Mutating a minibinder against a molybdenum cofactor synthesis protein

An arginine projects from a helix at this site, offering a positive charge, hydrogen-bond donors and a long stem to lie against. It belongs to the target, a molybdenum cofactor synthesis domain-containing protein from Alphaproteobacteria.

Target sequence: MTKIVTAGVILIGDELLSGRTQDTNLSSIAKFLTPLGVTIGEARIIADNANIISQTVKDFSDRFDYVFTTGGIGPTHDDITADSIASAFGIGISEREDALNVLRKRYSDEELNAARRRMARVPDGAVLIDNPVSQAPGFQTKNVFTMAGVPQIMKGMLADVAHRIEGGAKTFSISVTASGIGEGDAAAPLAAIESQYSGVSLGSYPFFNDDLRGVNFVARGRDMVILDEVKEKLEKLVFELSANE

Starting binder, 64 residues: GPIEMLRDILANVESMTKEEFVDAYNNMEDAFLDEKDENGVSEDYEDEVWDLIQKAFKAHEAAQ

Co-folded model of the target and the binder:
Amino acid sequence: MTKIVTAGVILIGDELLSGRTQDTNLSSIAKFLTPLGVTIGEARIIADNANIISQTVKDFSDRFDYVFTTGGIGPTHDDITADSIASAFGIGISEREDALNVLRKRYSDEELNAARRRMARVPDGAVLIDNPVSQAPGFQTKNVFTMAGVPQIMKGMLADVAHRIEGGAKTFSISVTASGIGEGDAAAPLAAIESQYSGVSLGSYPFFNDDLRGVNFVARGRDMVILDEVKEKLEKLVFELSANE
Amino acid sequence: GPIEMLRDILANVESMTKEEFVDAYNNMEDAFLDEKDENGVSEDYEDEVWDLIQKAFKAHEAAQ
């Protein structure tokens, strides 16, 4: 049986918590991790607060095989993620020459002011993450991958993370459409089917389409042989529920 | 400023190479961050810049 490899995702931003900005990075990270055989076990949106970042990073680092953070690595005073991660692990942070050299691809020595040099401060021992868009590096500290908050920049950074991930068991899904069926009529039968299969989760998703209504049943699990069996039971359920409508 | 730079990117995006787009984006990002560092920016202005950034990336991806 292939090991389950897990990740935690930490979305850092006061603007996310206030509702001023809608997060799209969680879904991008999920889409990146799924084909690599990594399951997200938890995601959290947290404030730009040093203690909260440090505590969450340490907790997630201890509980998950990999941790992904987004936000708080820009050049301004309120970009505190690097310092907070160093604090989480009780390690130093310093301006590193390799990070400065990356920034020099974009900035002359005169342009590389104090604010921009802050982006070269990374936790001791960190491995830089390439940023093909804006050059300012992300970094990996232990099992924590720290990336920018701008979605397209973050996506570019993920390309350099892929080779660092050793994945495990993949999660598969199947779906069965139940036209003309109410979610309420399916609830008890769905729970009964789910209870027969450890490691399978069933969900129902109602829809409306051209005056038709119904439910999409989705089963997720790690064994396609089992999911094929569940699919057959779901198809039988749809037939039975349709016959009584 | 940054908003004008983003609007210029959007106006020319269909003729921009990937390299030209990245350079233009980075010039805009520098102008924005310098403005924020020197003077601060309002949340409404920052939200507008963010919205235009997303539009610029989406338009460039669609043009590829």

That arginine is the target's R106, and the binder faces the site with its second and third helices. All structures and verdicts on binding here come from computation, not measurement. Each mutant is made from, and compared with, the best design so far, called the incumbent.

Mutant 1. What follows from L33->I + K58->S? The binder's L33, in helix 2, rests on the target's P75, while K58, in helix 3, makes no lasting contact. Prediction: the pair is beneficial and becomes the incumbent. I33 still rests on P75, and the binder's K36 gains a salt bridge to the target's D78. The branched side chain may seat helix 2 better, though neither mutation is tested alone.

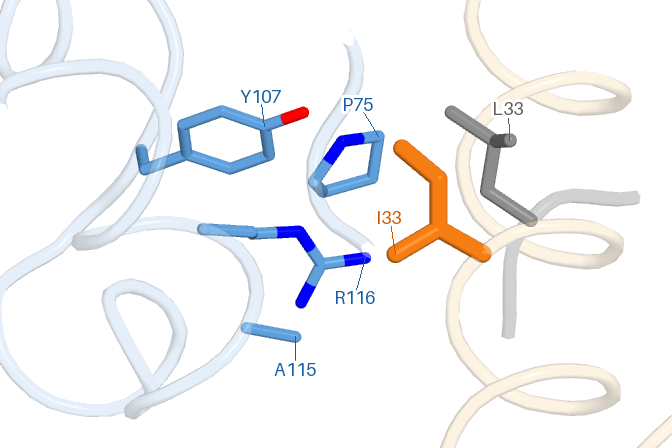
L33->I near target P75, Y107, A115 and R116, with the old side chain gray, the new one orange and target residues blue. Each close-up shows one of several predicted models, with close polar atoms joined by dashes; the text goes by what most predictions agree on, which may be fewer bonds.

Mutant 2. How does D30->Y + Q54->R fare? The binder's D30 forms salt bridges with target R106 and R116 and hydrogen-bonds to Y107; its Q54 grazes target V150, P151 and Q152. Prediction: the pair is strongly deleterious and is dropped. No reliable bound arrangement emerges. Losing an acid between arginines could be responsible, as could placing a charge beside nonpolar residues.

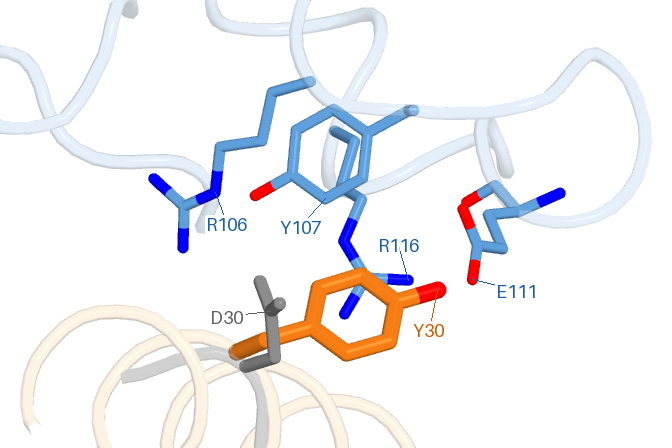
D30->Y with target R106, Y107, E111 and R116.

Mutant 3. What about N26->R + F57->T? The binder's N26 lies against target R106 and hydrogen-bonds to it and to the V133 backbone; its F57 covers target V150 and Q152. Prediction: the effect is neutral, so the incumbent stays. R26 adds hydrogen bonds to the target's P132 backbone and Q135 but brings positive charge near R106, while T57 keeps only Q152. Gains and losses may cancel.

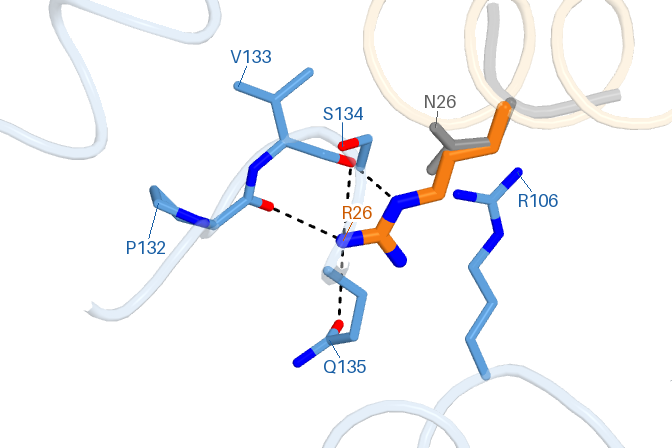
N26->R with target R106, P132, V133 and Q135.

Mutant 4. Where does E29->A + E61->Y lead? The binder's E29 pairs with target R106, and its E61, late in helix 3, only brushes target Q152. Prediction: the mutant is computed to be highly unfavorable and is set aside. Its placement on the target is uncertain. Alanine cannot keep the salt bridge, but the bulky tyrosine, or the removal of both negative charges, may matter too.

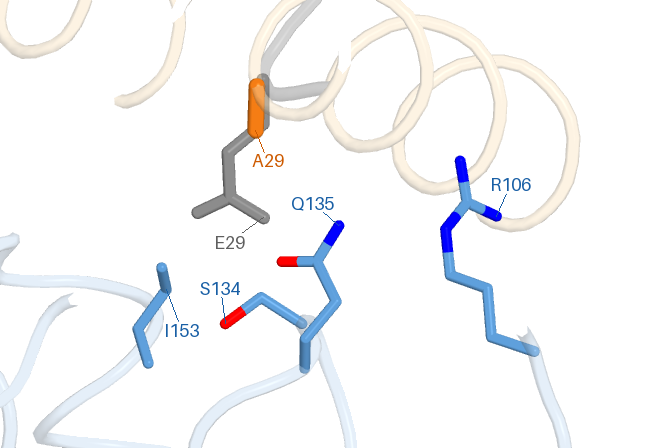
E29->A with target R106, S134, Q135 and I153.

Mutant 5. What does E43->A + E61->Q do? The binder's E43, early in helix 3, forms a salt bridge with target R20, and E61 again brushes Q152. Prediction: it is deleterious, leaving the incumbent in place. The model finds no dependable complex. Both mutations remove an acid, which may suit this arginine-rich site poorly.

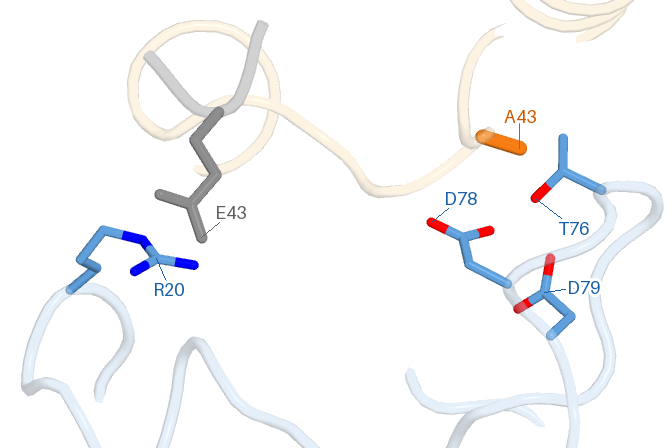
E43->A with target R20, T76, D78 and D79.

Mutant 6. How does N26->H + Q54->L compare? The binder's N26 hydrogen-bonds to target R106 and the V133 backbone, and its Q54 lightly touches target V150, P151 and Q152. Prediction: the pair is favorable and takes over as incumbent. H26 keeps both partners, while L54 settles against target T21 and V150. Binder F32, W50 and F57 gain packing on target T76, E15 and V133, respectively. Broader packing plausibly outweighs the salt bridges that binder E29 and E43 lose.

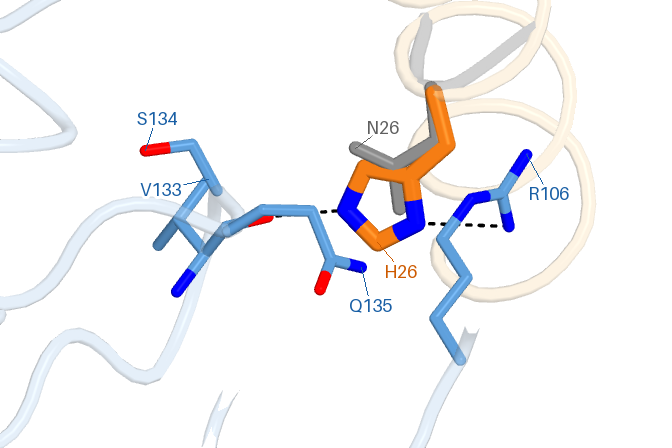
N26->H with target R106, V133, S134 and Q135.

Mutant 7. What comes of D47->I + D51->E? Both binder aspartates sit in helix 3 and meet target R20, D47 by packing and D51 through a salt bridge. Prediction: the combination is unfavorable and is not kept. I47 still lies against R20, but E51 only skims R20 and T21, and binder F32 leaves target T76. The salt bridge may depend on the shorter acid's reach.

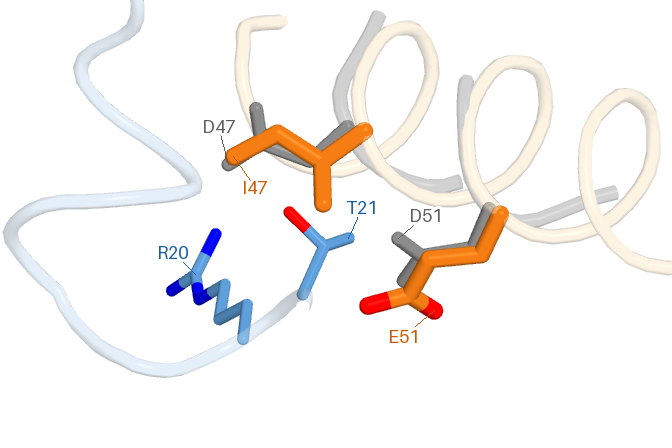
D47->I + D51->E with target R20 and T21.

Mutant 8. What happens with K18->T + K55->E? Neither binder lysine, in helix 2 or helix 3, touches the target consistently. Prediction: this mutant is beneficial and is the next incumbent. The new residues make no steady contact either, so contacts do not explain the gain. A more negative binder may complement the target's arginines.

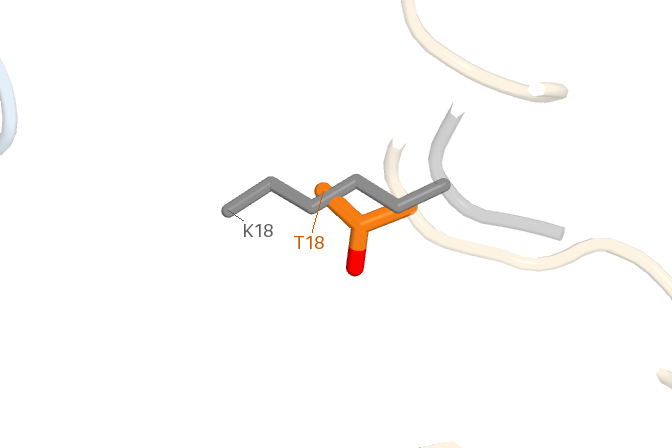
K18->T, with no target residue close enough to draw.

Mutant 9. How does V22->I + D30->T + E43->K turn out? The binder's V22 grazes target V133, its D30 now hydrogen-bonds to target Y107 and Q135, and its E43 has no regular partner. Prediction: the set is strongly deleterious and is discarded. I22 packs against V133, but T30 trades its hydrogen bonds for contact with target R116, and K43 finds no partner. Binder H26 loses its bond to the V133 backbone, and binder E46 approaches the like-charged target D78. Helix 2 may be less well anchored.

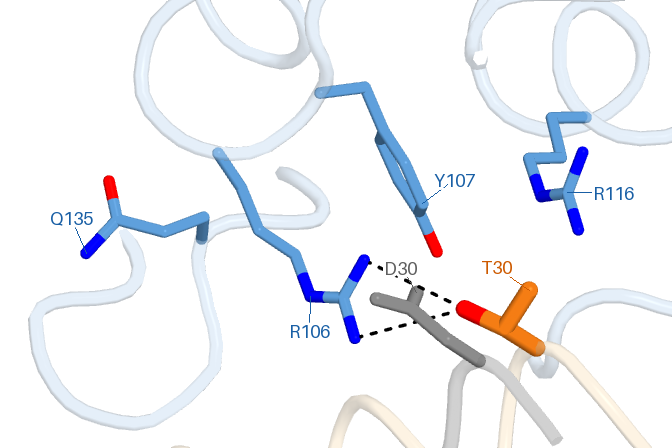
D30->T with target R106, Y107, R116 and Q135.

Mutant 10. And D30->T + D44->E? The binder's D30 lies against target Y107 and bonds to it and Q135, while binder D44 has no steady contact. Prediction: the pair is computed to be unfavorable, and the incumbent remains. T30 preserves those hydrogen bonds, E44 stays free, and binder E46 again nears target D78. Hydrogen bonding alone may not replace a negative charge at position 30.

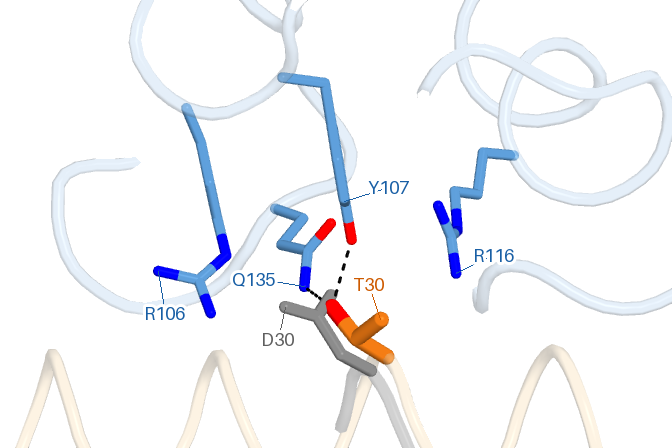
D30->T beside target Y107 and Q135, with R106 and R116.

Mutant 11. What is the effect of D30->Q + I53->W? The binder's D30 engages target Y107 and Q135, and its I53 just reaches target V150. Prediction: it is markedly deleterious and goes no further. No trustworthy binding mode appears. Glutamine lacks the charge, and tryptophan may crowd its neighbors; the two effects cannot be separated.

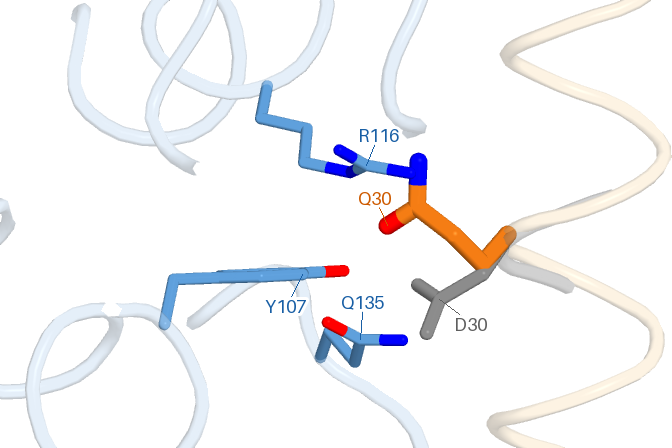
D30->Q with target Y107, R116 and Q135.

Mutant 12. What results from N27->D + E43->K + W50->L? The binder's N27 and E43 lack stable partners, while its W50 lies across target E15, G149 and V150. Prediction: the trio is highly unfavorable and is rejected. The binder's position becomes unclear. Leucine probably cannot cover the surface that the broad indole ring does, though either charge change could contribute.

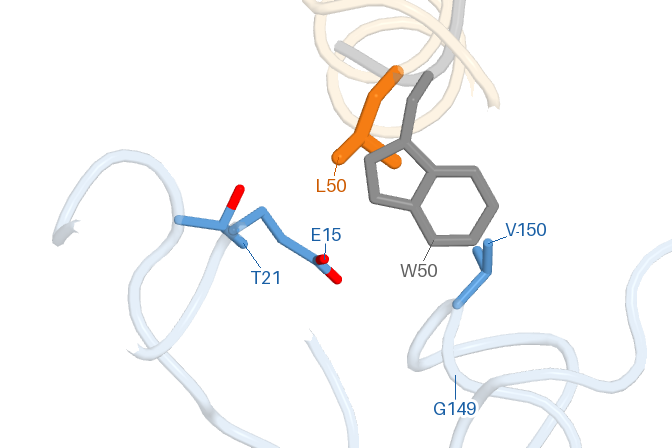
W50->L with target E15, T21, G149 and V150.

Mutant 13. How about D8->E + D44->E + E46->S? None of these binder residues, D8 in helix 1 and the others in helix 3, contacts the target steadily. Prediction: the set is beneficial and replaces the incumbent. The new side chains also lack lasting contacts, leaving the cause open. Serine might help by removing the acid that drifted toward target D78 in mutants 9 and 10.

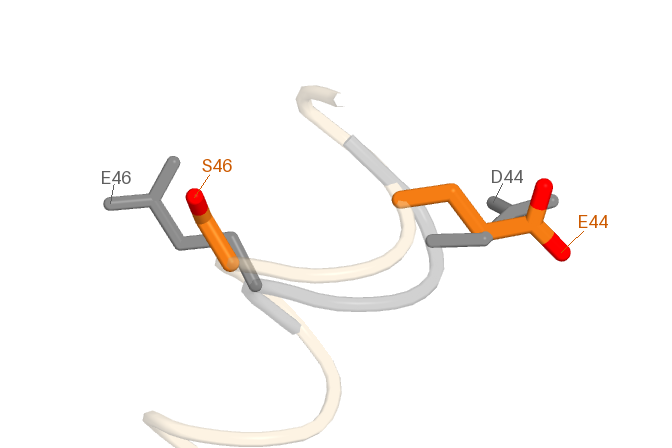
D44->E and E46->S, with no target residue near enough to show.

Mutant 14. Where does V22->I + D23->K + N27->D land? The binder's V22 brushes target V133, its D23 is unpartnered, and its N27 now hydrogen-bonds to target R106. Prediction: the mutant is severely deleterious and is not adopted. I22 only grazes target P132 and V133, neither K23 nor D27 engages the target, and binder H26 loses its hydrogen bond to R106. An acid near an arginine thus need not pair with it, and the local bonding network may be disturbed.

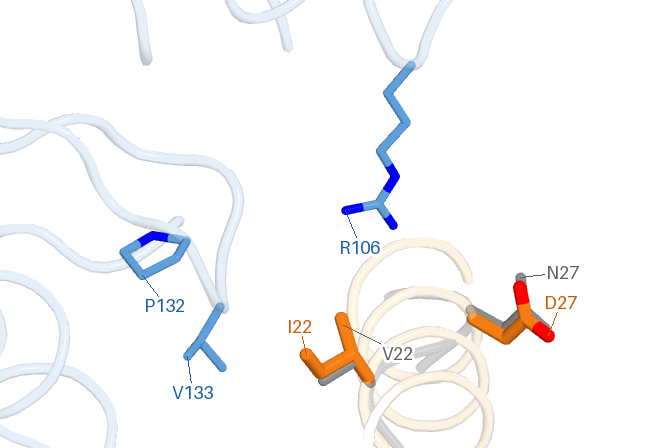
V22->I and N27->D with target R106, P132 and V133.

Mutant 15. What does D30->T + E43->K bring? In this incumbent, binder D30 forms salt bridges with target R106 and R116 and bonds to Y107 and Q135, while binder E43 sits near the like-charged target D14. Prediction: the pair is computed to be highly unfavorable, and the incumbent stands. No convincing complex forms. Lysine might seem suited to D14, but any benefit is apparently outweighed by the lost salt bridges or the added positive charge.

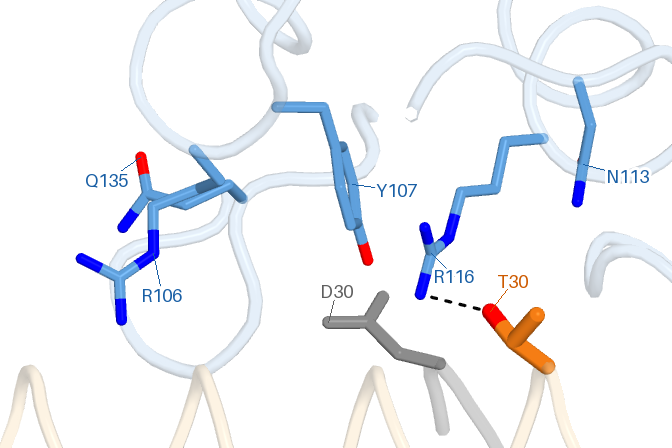
D30->T with target R106, Y107, N113, R116 and Q135.

The best design is mutant 13, which also carries the mutations of mutants 1, 6 and 8. It is predicted to bind far better than the start, with a confidently modelled interface.

Final sequence: GPIEMLREILANVESMTTEEFVDAYHNMEDAFIDEKDENGVSEEYSDEVWDLILEAFSAHEAAQ

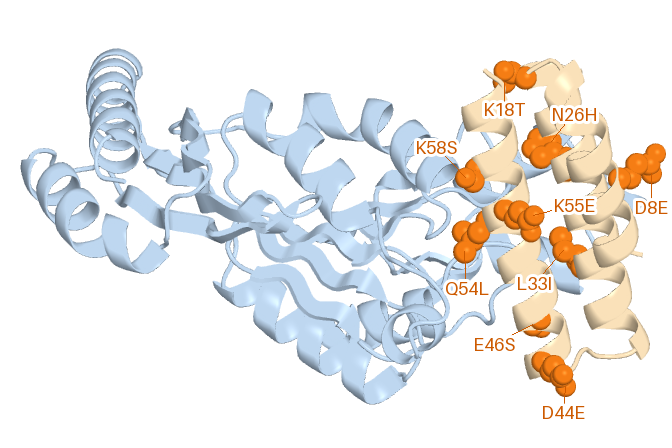
The final complex, with the target pale blue, the binder pale orange and side chains that differ from the start as orange spheres.

The predictions favor a binder that meets the target's arginines with acids. Aspartate at binder position 30 pairs with target R106 and R116, D34 with R116, and D47 and D51 with R20. Beside them, binder H26 and N27 hydrogen-bond to R106, while binder K36 and E61 pair with target D78 and K155.

They also favor aromatic and aliphatic cover: binder F32 and I33 on the target's P75, W50 and L54 around V150, and Y25 and F57 against I153. Since mutations always come in groups, these preferences remain inferences. On that evidence, avoid replacing binder D30, shrinking W50, stripping the acids from positions 29, 43 and 61, or adding lysine at 23 or 43.